# Shaping a nanobody against a cyclase

The target is a cyclase, and the surface the binder covers joins helices, strands and nearby loops, mixing hydrophobic side chains with charged ones. The binder is a nanobody with three binding loops, CDR1 to CDR3.

Target sequence: MAYIYARHEVESYERWERVHEANAETRAAHGSLGSTVYRPTRGRDEAGTEVVLVVLEVADDRLDEMLAYSRSSELRETMEAAGVVGIRDSAVVEKVHEMDA

Starting nanobody: QVQLQESGGGLVQPGGSLRLSCAASGSDISFDQVGWYRQAPGKQREPVAISISIRTTEYAEPVKGRFTISRDNAQNKVYLQMNSLKPEDTAVYYCWLKEPFAGDDSWGQGTQVTVSS

Computed backbone of the complex, before any changes:
Amino acid sequence: MAYIYARHEVESYERWERVHEANAETRAAHGSLGSTVYRPTRGRDEAGTEVVLVVLEVADDRLDEMLAYSRSSELRETMEAAGVVGIRDSAVVEKVHEMDA
Amino acid sequence: QVQLQESGGGLVQPGGSLRLSCAASGSDISFDQVGWYRQAPGKQREPVAISISIRTTEYAEPVKGRFTISRDNAQNKVYLQMNSLKPEDTAVYYCWLKEPFAGDDSWGQGTQVTVSS
């Protein structure tokens, strides 16, 4: 499994969530196997901004297809509709360790 | 592929001002990190001002209060307003862009800024 990690800076979480849900079939068509979404509840953020952390699971043999979609005008239009104002950081990552604490 | 073209460098006296411009092509910068790095002779390239988003900007300590980065996402351009210039600001200034989602860094060819009497 490949994973894409991204911290979206957004105008409104609720607006972002609705678009994220509406875009689910499109992501699956490009190789998404699911997403997990986190919001900070404590810790430092810039005043007046909301950050959404997304971890997207992608089939290994479809990672390049998903990255090409991420560069597409279609995704950029979707991000505009979702109120994304920037991507604070992102990476393709692998799960190298997992443990019950 | 992303291409970056800087302009606006030159020779200026201490205390003077310059405005650098960077035109981007091959990417819509609205969701990119964009900014300026500089490299003085014999030193490593260092960040100067980074626009992480339209709302979030970071500056190197030596330039805070003197330099202002701005972006025009509609025109796909990034600017650096440099005020109260000092001889230690002398360097080649590079426009920089980072595309999200495993994108590579992109660099311009650089523009020389020289602050001298």
């Amino acid at each position: 499994m490949a994973y894409i990690y991204a911290r979206h800076e957004v105008e409104s979480y609720e607006r972002w969530e609705r678009v994220h849900e509406a875009n689910a079939e499109t992501r699956a068509a490009h190789g998404s196997l699911g997403s997990t979404v986190y919001r900070p509840t404590r810790g430092r953020d810039e005043a007046g901004t909301e950050v959404v952390l997304v971890v997207l699971e992608v089939a290994d043999d479809r990672l390049d297809e998903m990255l090409a979609y991420s560069r597409s005008s279609e995704l950029r239009e979707t991000m505009e509709a979702a109120g994304v104002v920037g991507i604070r950081d992102s990476a393709v990552v692998e799960k190298v360790h997992e443990m019950d604490a | 592929q992303v291409q970056l073209q800087e302009s606006g460098g030159g020779l200026v006296q201490p205390g003077g001002s310059l405005r650098l411009s960077c035109a981007a092509s091959g990417s819509d910068i609205s969701f990119d990190q964009v900014g300026w790095y500089r490299q003085a002779p014999g030193k490593q390239r260092e960040p100067v001002a980074i626009s992480i988003s339209i709302r979030t900007t970071e500056y190197a300590e030596p330039v805070k209060g003197r330099f202002t980065i701005s972006r025009d996402n509609a025109q796909n351009k990034v600017y650096l307003q440099m005020n109260s210039l000092k001889p230690e600001d002398t360097a080649v200034y590079y426009c920089w862009l980072k595309e999200p989602f495993a994108g590579d860094d992109s660099w311009g060819q650089g523009t020389q800024v020289t602050v001298s009497s």

Numbering is sequential along each chain. All structures and binding effects here come from computed models of the complex, not from measurement. Each step mutates the reference, the best nanobody so far, and is compared with it.

## Step 1: F31R

Problem: In CDR1, F31 rests against the target's R76, M79, E80 and V84. Can arginine take its place?

Solution: Predicted binding is much weaker. R31 hydrogen-bonds to the target's R76 backbone and keeps M79, but loses E80 and V84. A flexible, charged chain probably covers this patch less well than a ring.

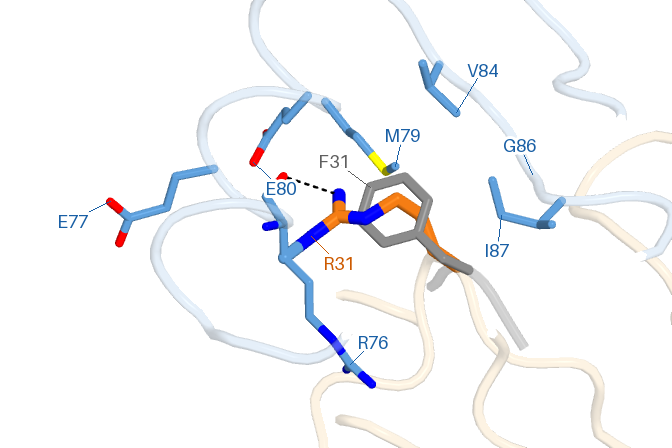
F31R near target R76, M79, E80 and V84, with the old side chain gray, the new one orange and target residues blue. These views use one predicted model apiece and draw its polar contacts as dashes; the description keeps to bonds found in a majority of the models.

## Step 2: F101Q

Problem: In CDR3, F101 contacts the target's S70, I87 and S90, and its backbone hydrogen-bonds to S90. What does glutamine do here?

Solution: It weakens predicted binding. Q101 only grazes target L67, S70 and S90, suggesting that an amide cannot replace the ring's hydrophobic packing.

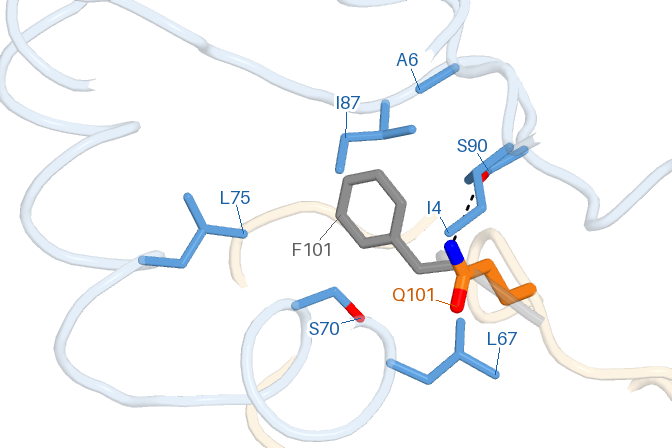
F101Q beside target L67, S70, I87 and S90.

## Step 3: F101V and A102S

Problem: F101 lies against target S70, I87 and S90, and neighbouring A102 against target L67. How do valine and serine compare?

Solution: The pair gives far weaker predicted binding. V101 keeps the backbone bond and reaches target I4 but loses I87, while S102 hardly meets L67. Either loss could be responsible.

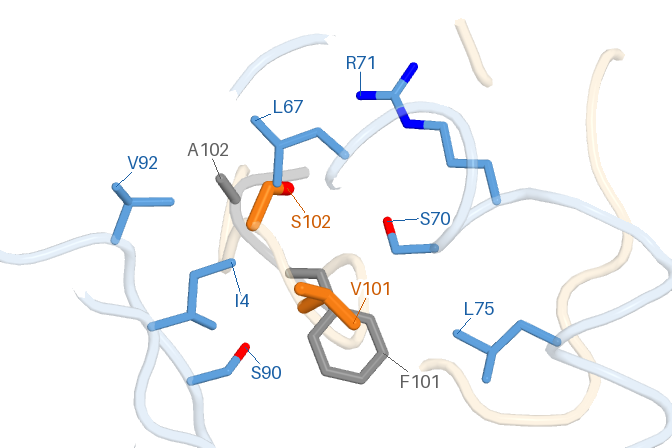
F101V and A102S near target I4, L67, S70 and S90.

## Step 4: S30A and I52T

Problem: S30 in CDR1 brushes target V85, and I52 in CDR2 leans on target R88. What if both shrink?

Solution: Predicted binding weakens. A30 remains peripheral, and T52 makes only glancing contacts. Lost packing against the target's R88 is a plausible cause, though neither mutation is tested alone.

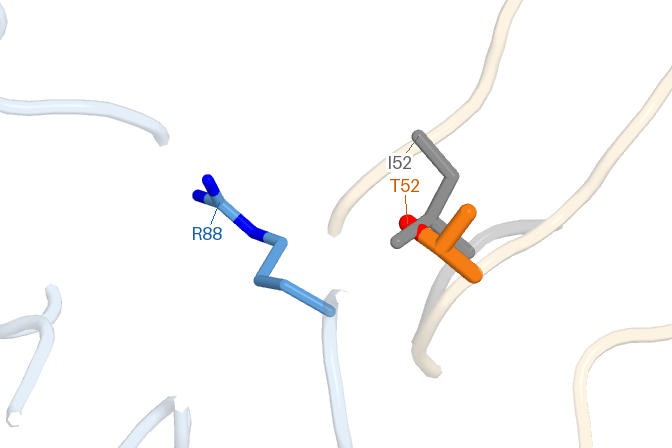
I52T beside target R88.

## Step 5: S53T

Problem: S53 in CDR2 hydrogen-bonds to the target's E9. Does an extra methyl group matter?

Solution: Predicted binding is stronger, and this design becomes the reference. T53 keeps the hydrogen bond and adds packing against target E9 and G86, probably filling space that serine leaves open.

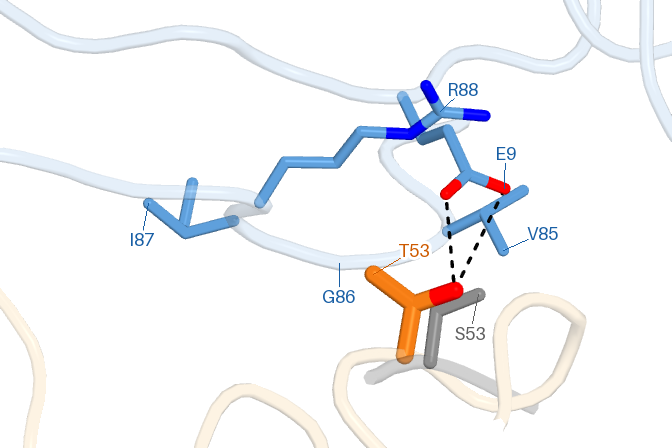
S53T near target E9 and G86.

## Step 6: T56D and F101N

Problem: T56 in CDR2 hydrogen-bonds to target E9, while F101 packs against target S70, I87 and S90. How do aspartate and asparagine fare?

Solution: Predicted binding becomes much weaker. D56 forms a salt bridge with target R88, and N101 hydrogen-bonds to target S90 and A91 but loses I87. These polar contacts seemingly cannot repay the ring's removal, though the two effects are mixed.

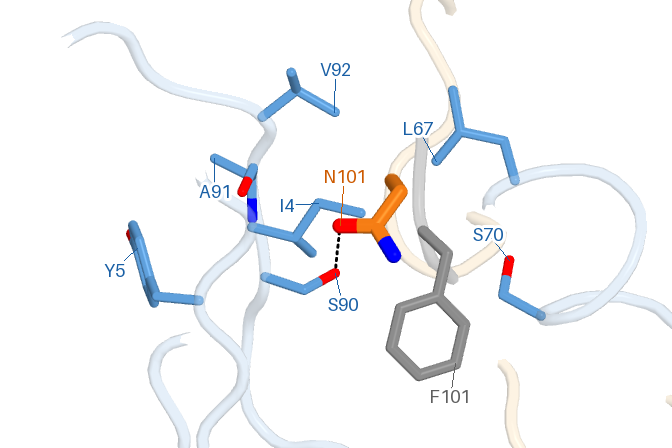
F101N near target L67, S90 and A91.

## Step 7: T56D and P100R

Problem: T56 bonds to target E9, and P100 in CDR3 sits against target I87. What happens when they take opposite charges?

Solution: The result is stronger predicted binding, and both mutations join T53 in the reference. D56 pairs with target R88. R100 keeps I87, lies along target R71 despite their like charges, and hydrogen-bonds to the S70 and R71 backbone. These gains may outweigh the lost bonds from binder positions 53 and 56 to E9, but this step cannot divide the credit.

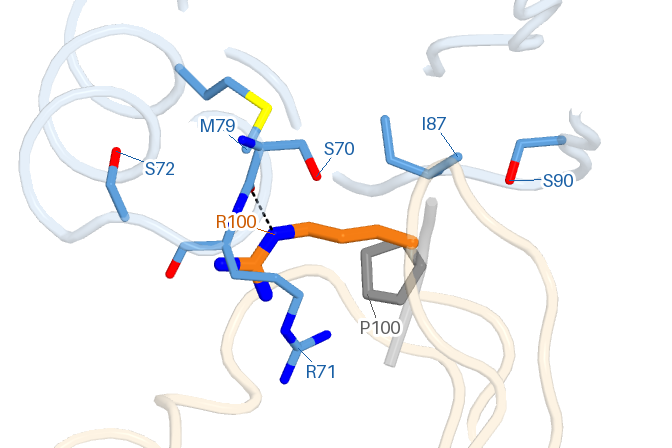
P100R beside target S70, R71 and I87.

## Step 8: F31V and G103H

Problem: F31 now covers target R76, M79, E80, V84 and V85, while G103 in CDR3 skims target S90. What do valine and histidine bring?

Solution: Together they leave predicted binding far weaker. V31 gains a backbone bond to target I87 but packs only against M79, and H103 finds no steady partner. Valine may be too small, although histidine could also disturb CDR3.

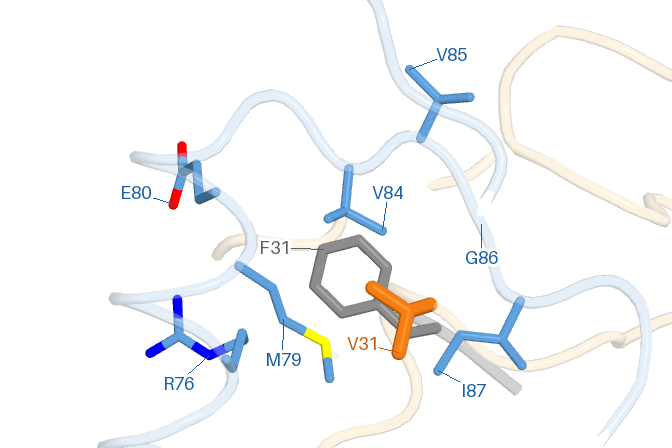
F31V near target M79, V84, V85 and I87.

## Step 9: S30N and T53D

Problem: S30 lightly touches target R76, and T53 now nestles against target V85 and G86. Are asparagine and aspartate a better match?

Solution: Predicted binding is much weaker. N30 hydrogen-bonds to target E80, and D53 pairs with target R88 but gives up threonine's packing. A charge near target E9 and binder D56 may be costly, though the mutations are not separated.

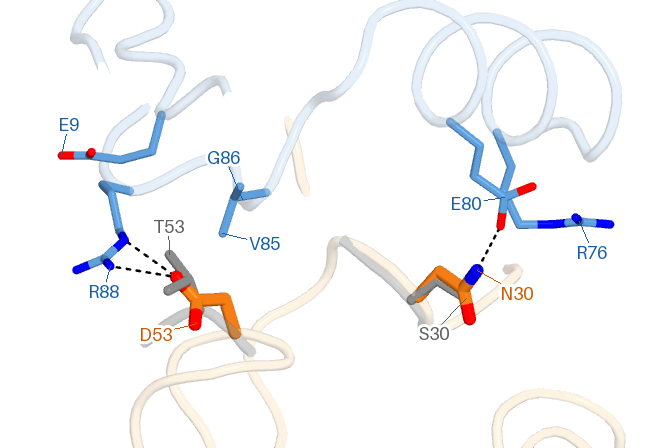
T53D and S30N near target E9, R76, E80 and R88.

## Step 10: F101D

Problem: In this reference, F101 fills a pocket lined by target I4, A6, S70, L75, M79 and I87. Can aspartate occupy it?

Solution: The mutation makes predicted binding far weaker. D101 hydrogen-bonds to target S70 and touches L67, but abandons the ring's hydrophobic partners. A short, charged side chain probably suits this oily pocket poorly.

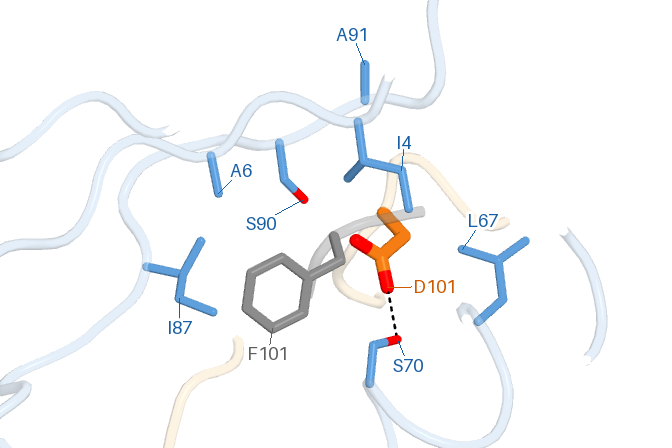
F101D among target I4, A6, L67, S70 and I87.

## Step 11: R55L and G103L

Problem: R55 in CDR2 forms a salt bridge with target E11 and packs against V85, while G103 skims target S90. What do two leucines do?

Solution: They give much weaker predicted binding. L55 retains V85 without the salt bridge, and L103 makes no lasting contact. Binder F101 also loses target A6, M79 and I87, so the cost may arise in either loop.

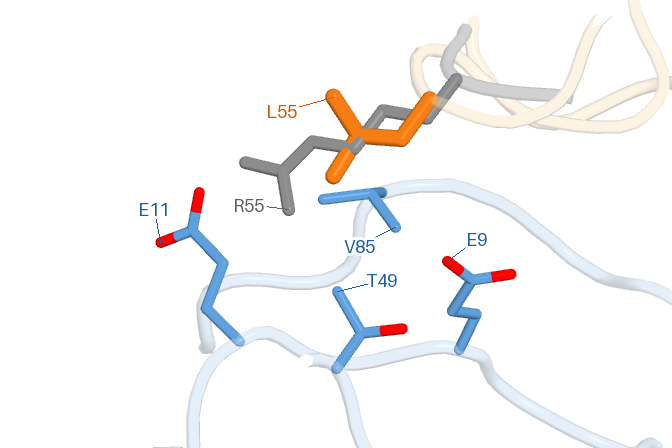
R55L near target E11 and V85.

## Step 12: R55T

Problem: R55 reaches both E11 and V85 on the target. How does a short polar residue compare?

Solution: Predicted binding is weaker. T55 hydrogen-bonds to target E9, which apparently does not make up for losing both of arginine's contacts.

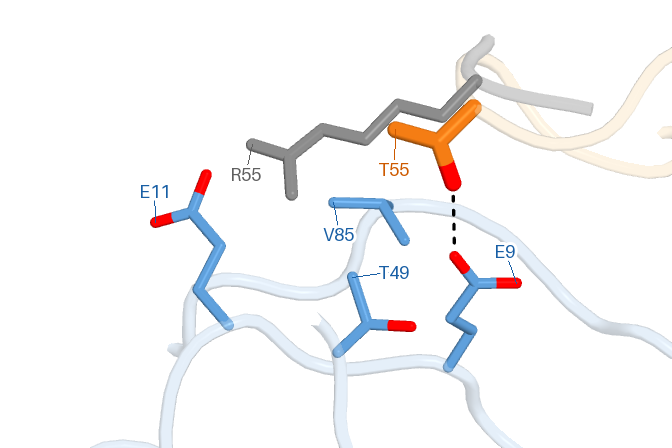
R55T near target E9, E11 and V85.

## Step 13: R100P

Problem: R100 bonds to the target's S70 and R71 backbone and packs against R71 and I87. What if proline returns while D56 stays?

Solution: Weaker predicted binding follows. P100 touches only I87, and salt bridges from binder R55 and E99 disappear. This isolates a contribution from R100, probably through its reach to the target's backbone.

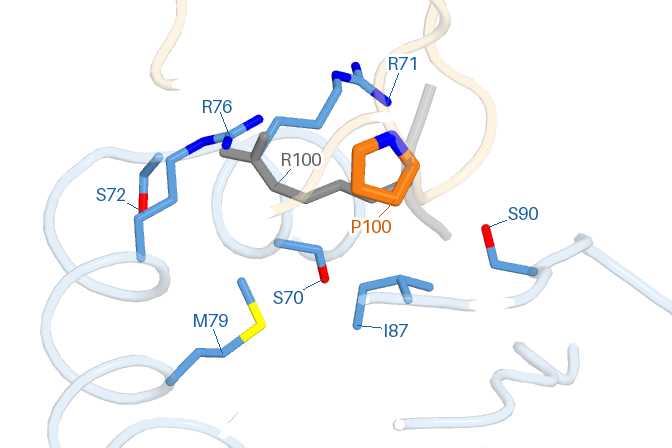
R100P beside target S70, R71 and I87.

## Step 14: T53I and F101L

Problem: T53 meets target V85 and G86, and F101 occupies the pocket around target I87. Can isoleucine and leucine stand in?

Solution: Predicted binding turns out far weaker. I53 makes little contact, and L101 keeps only its packing on target S70 and its backbone bond to S90. Hydrophobicity alone seems insufficient, though either mutation could contribute.

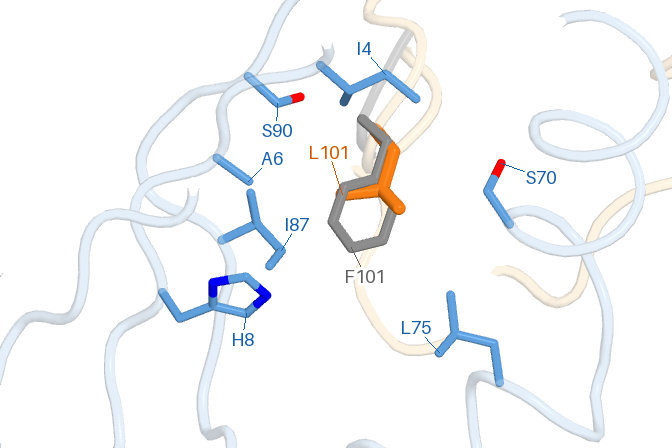
F101L among target I4, A6, S70, I87 and S90.

## Step 15: R100Q

Problem: R100 grips the target's S70 and R71 backbone, close to R71's positive charge. What does neutral glutamine change?

Solution: It makes predicted binding much weaker. Q100 bonds to target I87 and S90 instead, and binder D28 and R55 lose their salt bridges. Where the bonds form may matter, but the contacts do not fully explain so large a drop.

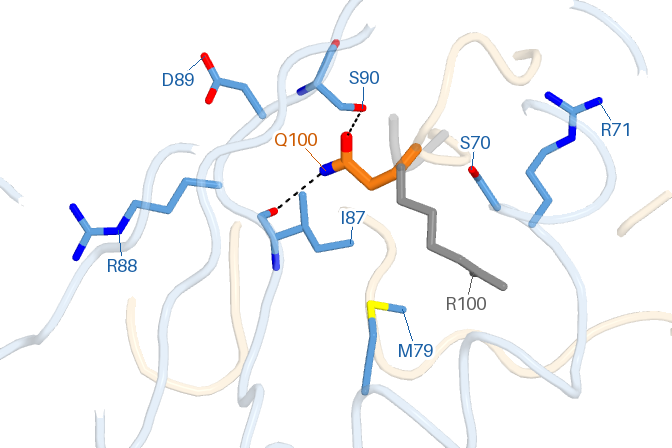
R100Q near target S70, R71, I87 and S90.

## Step 16: R55M

Problem: R55 pairs with target E11 and lies against V85. Is a long, uncharged chain enough?

Solution: Predicted binding is weaker with methionine. M55 packs against target T49 and V85 but cannot form the salt bridge. Leucine and threonine lack it too, which points to the value of positive charge here.

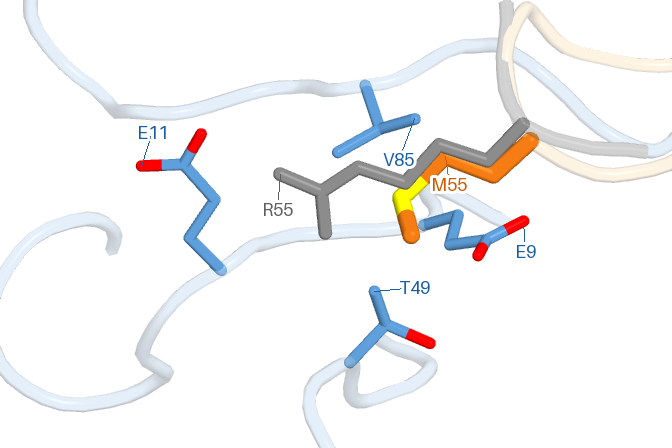
R55M near target E11, T49 and V85.

## What this target wants

The best design comes from step 7. It carries S53T, T56D and P100R, has stronger predicted binding than the starting nanobody, and its interface is modelled with confidence.

Final nanobody: QVQLQESGGGLVQPGGSLRLSCAASGSDISFDQVGWYRQAPGKQREPVAISITIRDTEYAEPVKGRFTISRDNAQNKVYLQMNSLKPEDTAVYYCWLKERFAGDDSWGQGTQVTVSS

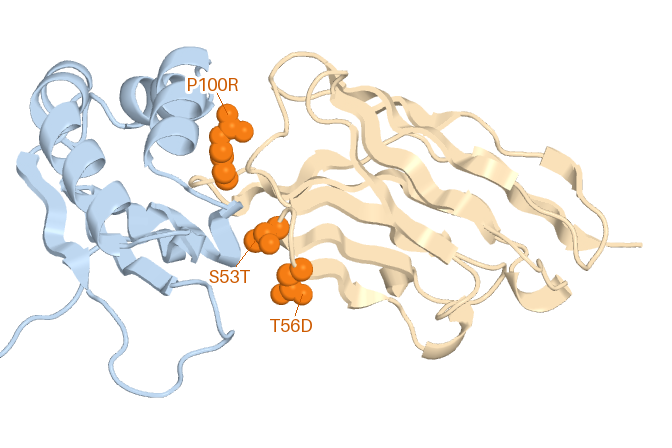
The final complex, with the target pale blue, the binder pale orange and side chains that differ from the start as orange spheres.

The predictions favor two aromatic anchors on the binder: F31 across the target's R76, M79, E80, V84 and V85, and F101 in the pocket around target I4, A6, L75, M79 and I87.

Around them, they favor arginine at binder position 55 to pair with target E11, arginine at 100 to reach the target's S70 and R71 backbone, and compact threonine at 53 against target V85 and G86. Binder D56 and I52 both meet target R88, though neither is tested alone.

The predictions argue against replacing either ring with a smaller or polar side chain, removing either arginine, or giving up close packing merely to add a polar bond. Bulky residues at binder position 103 find no steady partner and appear only in designs with weaker predicted binding.